# Editing a nanobody against an archaeal flavodoxin family protein

The target is a flavodoxin family protein from Archaea.

Target sequence: MPATRSVKTLIVYDSVYGNTEKIAKAIGDSIAGSKVLRAYEADYSALKEFDLIIVGSPTHGGRLTEAVKDFLGKIPANSLGNTCVASFDTRASAEGVFMKALINFFGYAAGRIADSLKSKGGLLVAAPEGFILTYSHL

Starting nanobody, numbered sequentially along the chain: EVQLQASGGGLVQAGGSLRLSCAASRSLSDFFITGWYRQAPGKQRELVASITVDGLTSYPDSVKGRFAISRDNAENTVYLQMNSLKPEDTAVYYCNTLSFSGEQFWGQGTQVTVSS

The two are predicted to dock like this:
């Protein structure tokens, strides 16, 4: 059996209240050799050097943050053609009929991120994932 | 509340094998990533294997090709198969999980001792 190499993984996130940062760092700690950067720190020209790129954002008002939107917009066309991609978001628990209707209409950031990464050529290797923050976790 | 029960450690000669088990009190589908970590005396805790809910695995170079992580969803258990063990693998091994609630949970450690 030949020796295997570590998968080179980049995790890019933005965080407003610290919750997305906690999740991004926990994911990074669980992936050998990962690099964890805020969206404004990422080098768009070096993305091809990674085998897996994971992008995360909080969902605020059915939207991803501006920093993550800017990062995704600056990814060169077709530059992710041999790159595995995944996405995540952090979200508040949706309580009551009105909040559920707003989320159903506007969606979650992880899905939007995944669509953007695929449009740049990435191979989506995991379902977009939402981490649900509940008020019971003070 | 999540309980993780790690077991399977012991004393083994160099070149030998052990299989560690991490039994969870809840469905493995509640966890985004489950991982095995180890800590030797005087060293920092380090990741040795992880597996996502979608089955993606990760290993550092120090164990790659020797260790294999797997899961059994029916038994709510994650395994670490450790082959070709070296004295450097001597450590307390811990399992950890990141729940979709954003919480991390740790099991009790299990001692692995590899004699030369």
């Amino acid at each position: 059996m030949p020796a295997t190499r570590s998968v080179k993984t980049l995790i890019v996130y933005d965080s407003v209240y610290g919750n997305t940062e906690k999740i991004a760092k926990a994911i990074g700690d669980s992936i050998a050799g990962s690099k964890v950067l805020r969206a404004y720190e990422a080098d768009y020209s070096a993305l091809k050097e990674f085998d897996l790129i994971i992008v995360g954002s909080p969902t605020h008002g059915g939207r991803l943050t501006e920093a993550v939107k800017d990062f995704l917009g600056k990814i060169p066309a077709n530059s992710l053609g041999n790159t595995c991609v995944a996405s995540f978001d952090t979200r508040a628990s949706a309580e009551g009929v009105f909040m559920k209707a707003l989320i159903n209409f506007f969606g979650y950031a992880a899905g939007r991120i995944a669509d953007s990464l695929k449009s740049k050529g990435g191979l989506l290797v995991a379902a977009p994932e939402g981490f649900i923050l509940t008020y019971s976790h003070l | 509340e999540v309980q993780l029960q790690a077991s399977g450690g012991g004393l083994v000669q160099a070149g030998g094998s052990l299989r560690l088990s991490c039994a969870a009190s809840r469905s493995l589908s509640d966890f985004f990533i489950t991982g095995w970590y180890r800590q030797a005396p005087g060293k920092q805790r380090e990741l040795v294997a992880s597996i996502t809910v979608d089955g993606l695995t990760s290993y550092p170079d120090s164990v790659k090709g020797r260790f294999a992580i797997s899961r059994d969803n029916a038994e709510n258990t994650v395994y670490l198969q450790m082959n070709s063990l070296k004295p450097e693998d001597t450590a307390v091994y811990y399992c950890n999980t990141l729940s979709f609630s954003g919480e991390q949970f740790w099991g009790q450690g299990t001692q692995v001792t590899v004699s030369s």

Every structure and binding outcome here comes from a prediction, not a measurement.

## 1. What do Y59->H and F100->Y do to the starting nanobody?

Result: The candidate comes out behind in the prediction. Binder H59 gains a backbone hydrogen bond to target S6. Y100 keeps the phenylalanine's contacts and adds a hydrogen bond to target E129. These gains don't explain the setback, and the starting sequence remains the working design.

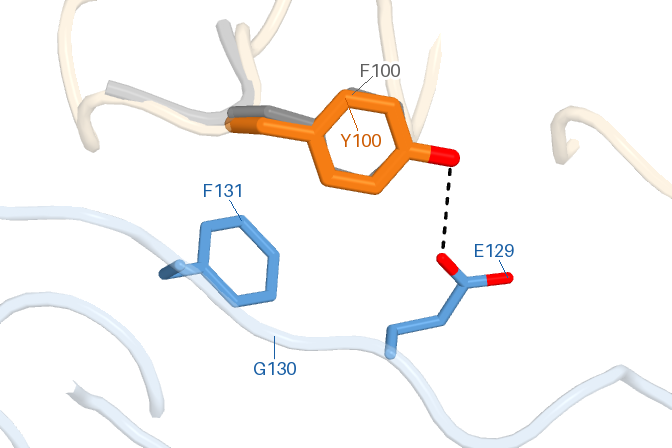
F100->Y, with the old side chain gray, the new one orange and target E129, G130 and F131 blue. Dashes in these pictures mark polar contacts in a single prediction; the discussion ignores those that don't recur across predictions.

## 2. How do I33->L, S50->L and Y59->W fare?

Result: They fall far behind in the prediction and are dropped. Binder I33 originally rests against target I27 and S30, while binder S50 hydrogen-bonds to the target's S30 backbone. Leucine may fit that small polar site poorly, but the candidate has no reliable modelled placement to inspect.

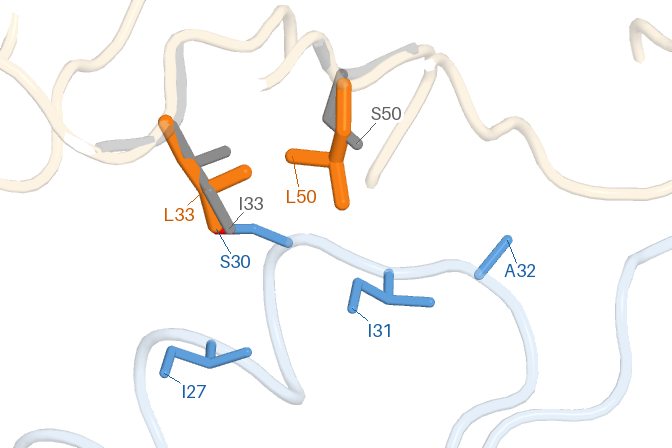
I33->L and S50->L, overlaid on the earlier pose near target I27, S30 and I31.

## 3. What about T52->L, Y59->H and G102->S?

Result: This trio is expected to enhance affinity and joins the working design. Binder L52 now grazes target I31 and L52, and binder H59 again bonds to target S6. Where glycine made only glancing contact, S102 hydrogen-bonds to the backbone of target I132. No single edit can take the credit.

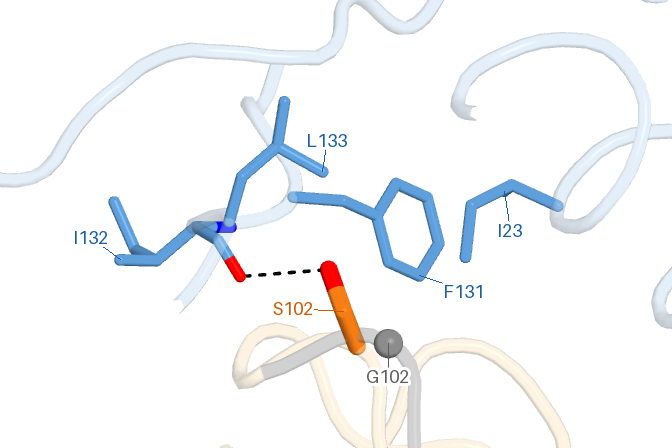
G102->S beside target I23, F131 and I132.

## 4. What happens with S50->K and L98->A?

Result: The pair is expected to reduce affinity sharply and is discarded. No dependable pose emerges. Lysine replaces the serine bonded to target S30, and alanine trims a leucine nestled against target A26, I27 and F131. Either loss could be responsible.

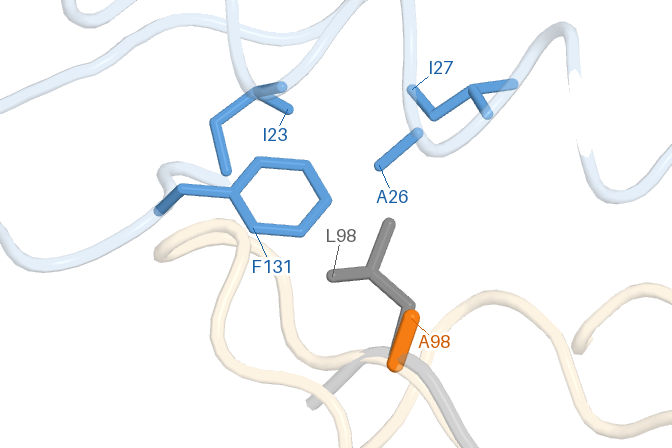
L98->A, overlaid on the earlier pose near target A26, I27 and F131.

## 5. Does T57->W make a difference?

Result: It comes out ahead in the prediction and is carried forward. Threonine skims target A3 and V7, and the much larger tryptophan only brushes V7 in this model. The contacts leave the gain unexplained.

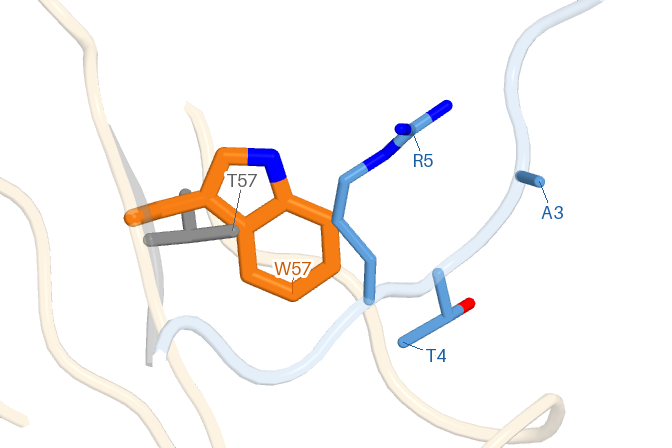
T57->W beside target A3, T4 and R5.

## 6. Where do L52->I, F100->V and S101->Y land?

Result: They land far behind in the prediction and are left out. Binder I52 and Y101 make closer contact with target I31 and I132, respectively. V100 keeps the backbone hydrogen bond to target I132 but loses the ring's contacts with E129 and F131, a plausible cost.

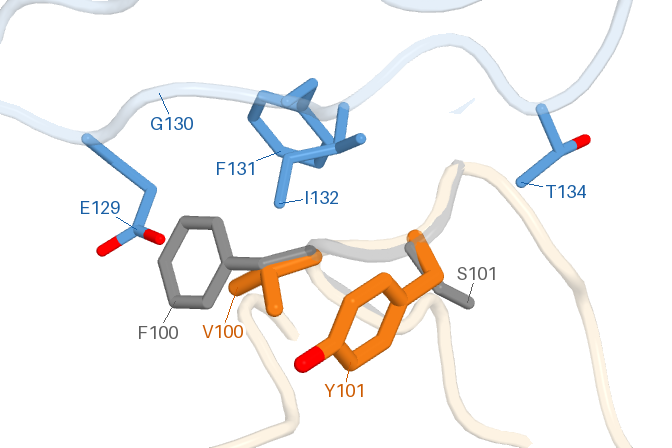
F100->V and S101->Y beside target E129, F131 and I132.

## 7. What does F32->M change?

Result: Predicted affinity drops steeply, so binder F32 stays. Its ring sits against target I27, I54 and F131, whereas the methionine candidate cannot be placed with confidence. Methionine is also hydrophobic, which suggests that the ring's shape and rigidity matter.

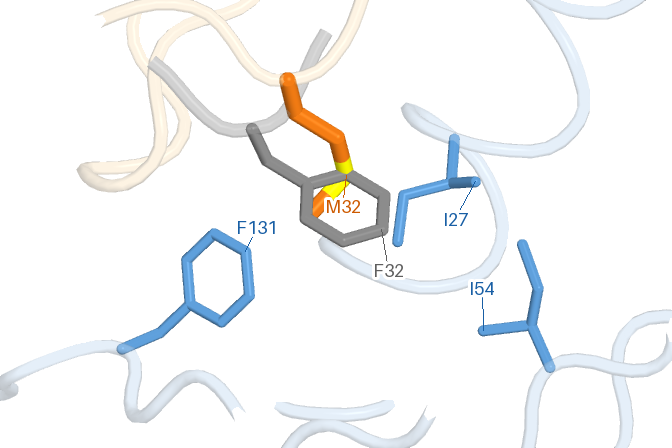
F32->M beside target I27, I54 and F131.

## 8. How do T34->V and S102->G compare?

Result: The candidate comes out behind in the prediction and is set aside. Binder position 34 has no consistent target contact either way. Restoring glycine at 102 removes the hydrogen bond to target I132, which may explain the decline, though an indirect effect of V34 is possible.

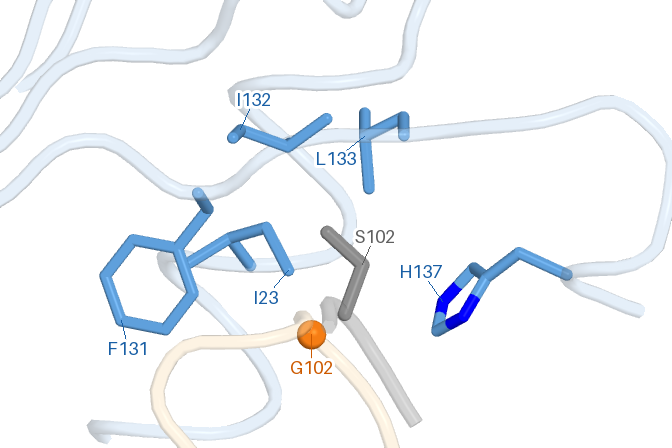
S102->G beside target I23, F131 and I132.

## 9. What follows from S102->Y?

Result: The edit is expected to reduce affinity greatly, and serine stays. Tyrosine reaches target I23, I27, F88 and F131 but gives up the bond to I132. Distant contacts shift too, with binder Y37 losing its hydrogen bond to target S30. Accommodating the ring may disturb the wider fit.

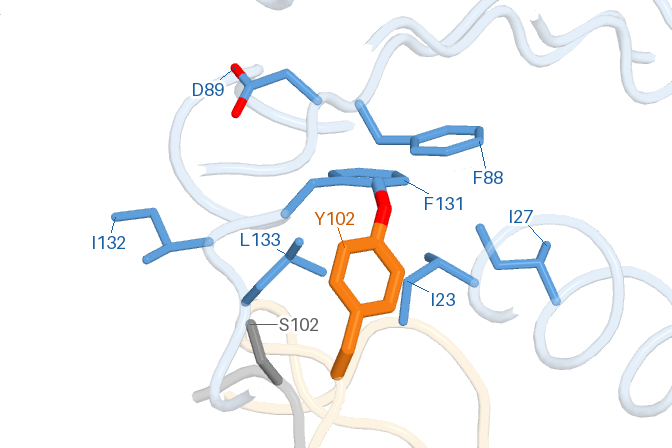
S102->Y near target I23, I27, F88 and F131, with the old binder overlaid on the new pose.

## 10. What do D54->G and F100->Y do together?

Result: They come out far ahead in the prediction, and both enter the working design. Binder D54 lay against target V125 and A126, which glycine only skims. Y100 preserves the contacts with target E129 and F131 and the backbone bond to I132.

Removing a charge from a nonpolar patch may help, since aspartate prefers water. Still, neither edit is tested alone, and Y100 also appears in candidate 1, which fell behind.

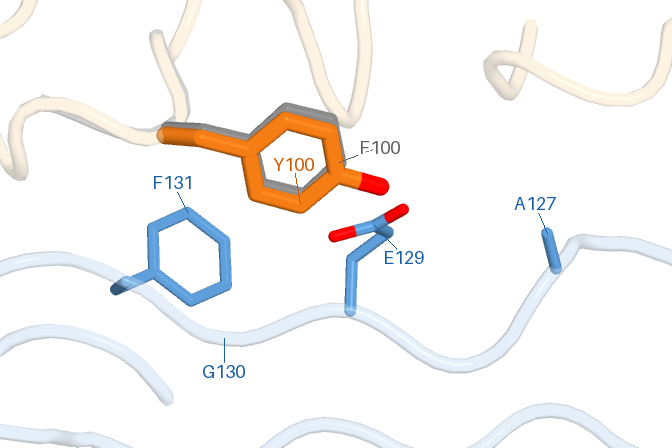
F100->Y beside target A127, E129 and F131.

## 11. How does F32->V fare?

Result: It trails far behind in the prediction and is dropped. Valine retains contact with target F131 but no longer reaches I27 or I54. As with methionine, hydrophobic character alone seems insufficient to replace the ring.

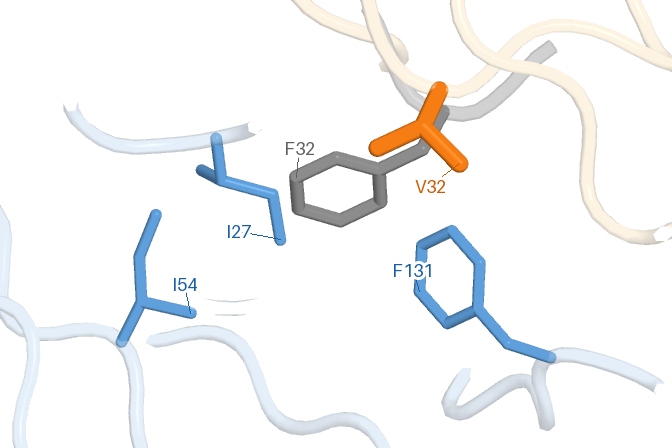
F32->V beside target I27, I54 and F131.

## 12. What about S101->A and S102->R?

Result: A large reduction in affinity is expected, so neither is kept. Binder position 101 touches the target only lightly before and after. R102 loses serine's hydrogen bond to target I132 and finds no stable replacement, making it the likelier cause.

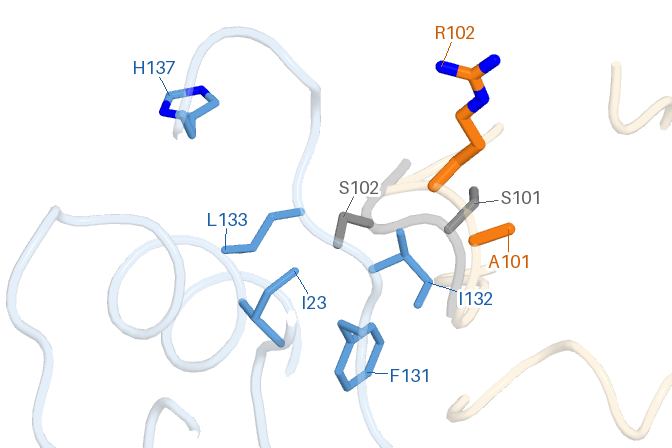
S101->A and S102->R near target F131, I132 and L133.

## 13. Does S99->R matter?

Result: The candidate comes out behind in the prediction, and binder S99 stays. Both side chains merely graze target F131. Arginine adds bulk and charge, but the contacts offer no clear explanation.

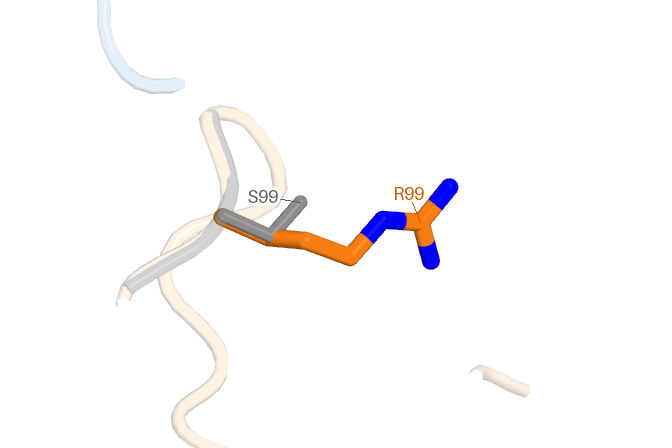
S99->R, with no target residue close enough to draw.

## 14. What comes of S58->L, S99->Q and Y100->D?

Result: The set is expected to reduce affinity substantially and is discarded. No trustworthy pose is found. Binder S58 and S99 previously made only light contact, while Y100 lay against target E129 and F131. Aspartate removes that ring and could repel the glutamate, although the other edits may contribute.

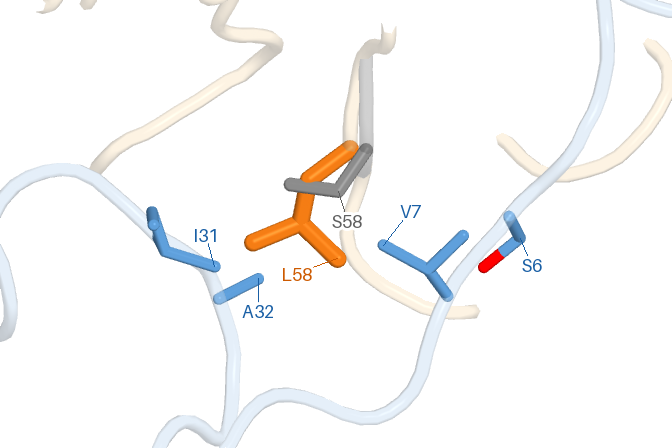
S58->L, overlaid on the earlier pose near target V7, I31 and A32.

## 15. Where do V53->A, S99->M and S102->T land?

Result: The prediction puts them far behind, leaving the working design unchanged. Binder positions 53 and 99 remain marginal contacts. T102 has a hydroxyl, yet misses serine's bond to target I132. Its extra methyl may spoil the geometry, though this candidate cannot isolate that effect.

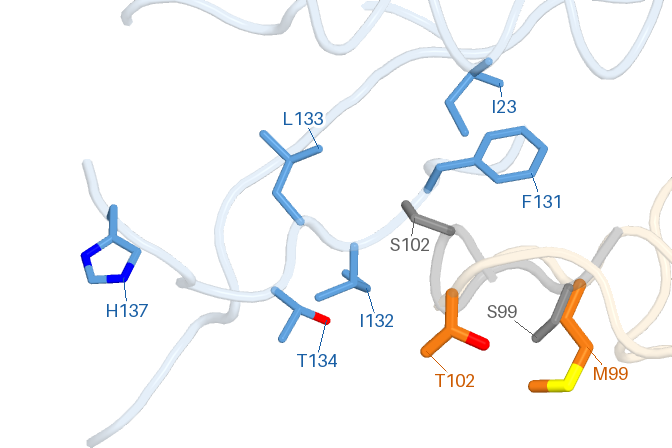
S102->T and S99->M near target F131, I132 and T134.

## 16. What does F32->R do?

Result: It is expected to reduce affinity sharply and is not adopted. The nanobody takes a different pose, with R32 touching target I31, hydrogen-bonding to T9 and forming a salt bridge with D51. The charge probably suits phenylalanine's hydrophobic site poorly, and the new contacts apparently fail to compensate.

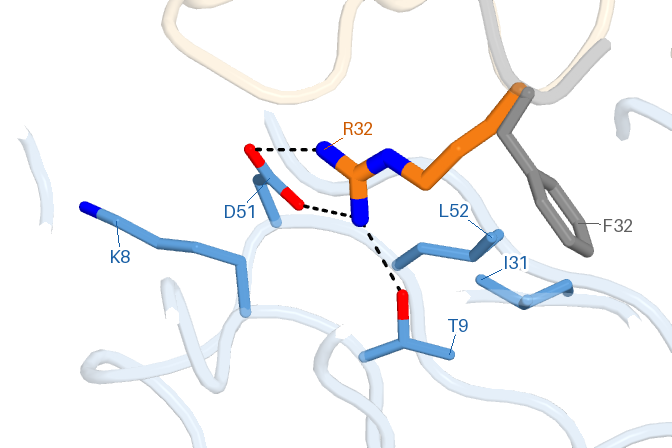
F32->R near target T9, I31 and D51, with the old binder overlaid on the new pose.

## What does this target want from a binder?

The best design is candidate 10, far ahead of the start in the prediction and with a confidently modelled interface. It carries T52->L, D54->G, T57->W, Y59->H, F100->Y and G102->S.

Final sequence: EVQLQASGGGLVQAGGSLRLSCAASRSLSDFFITGWYRQAPGKQRELVASILVGGLWSHPDSVKGRFAISRDNAENTVYLQMNSLKPEDTAVYYCNTLSYSSEQFWGQGTQVTVSS

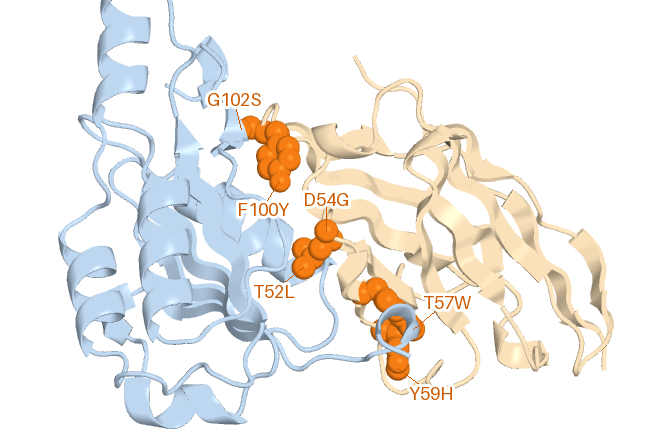
The final complex, with the target pale blue, the binder pale orange and side chains that differ from the start as orange spheres.

The predictions favor hydrophobic and aromatic cover around target F131. The clearest case is phenylalanine at binder position 32, which also spans target I27 and I54. Methionine, valine and arginine each fall far behind there. Binder L98 and an aromatic ring at 100 complete the patch, though their support comes from combined edits.

They also favor hydrogen bonds to the backbone of target I132, supplied by the binder's backbone at 100 and a small serine at 102. Every candidate replacing that serine loses its bond and falls behind.

Elsewhere, binder I33, L47 and S50 hold the region around target S30, and binder L56 meets target V7, L52 and C84. Tryptophan is favored at binder position 57, and in the final model it lies against target A3 and T4 and hydrogen-bonds to the A3 backbone. Glycine at binder position 54 is favored together with Y100.

The predictions argue against shrinking the side chain at 32 or placing arginine at 99 and, less directly, against enlarging 50 or shrinking 98 and 100. They favor preserving the fit at these anchors over simply adding contacts.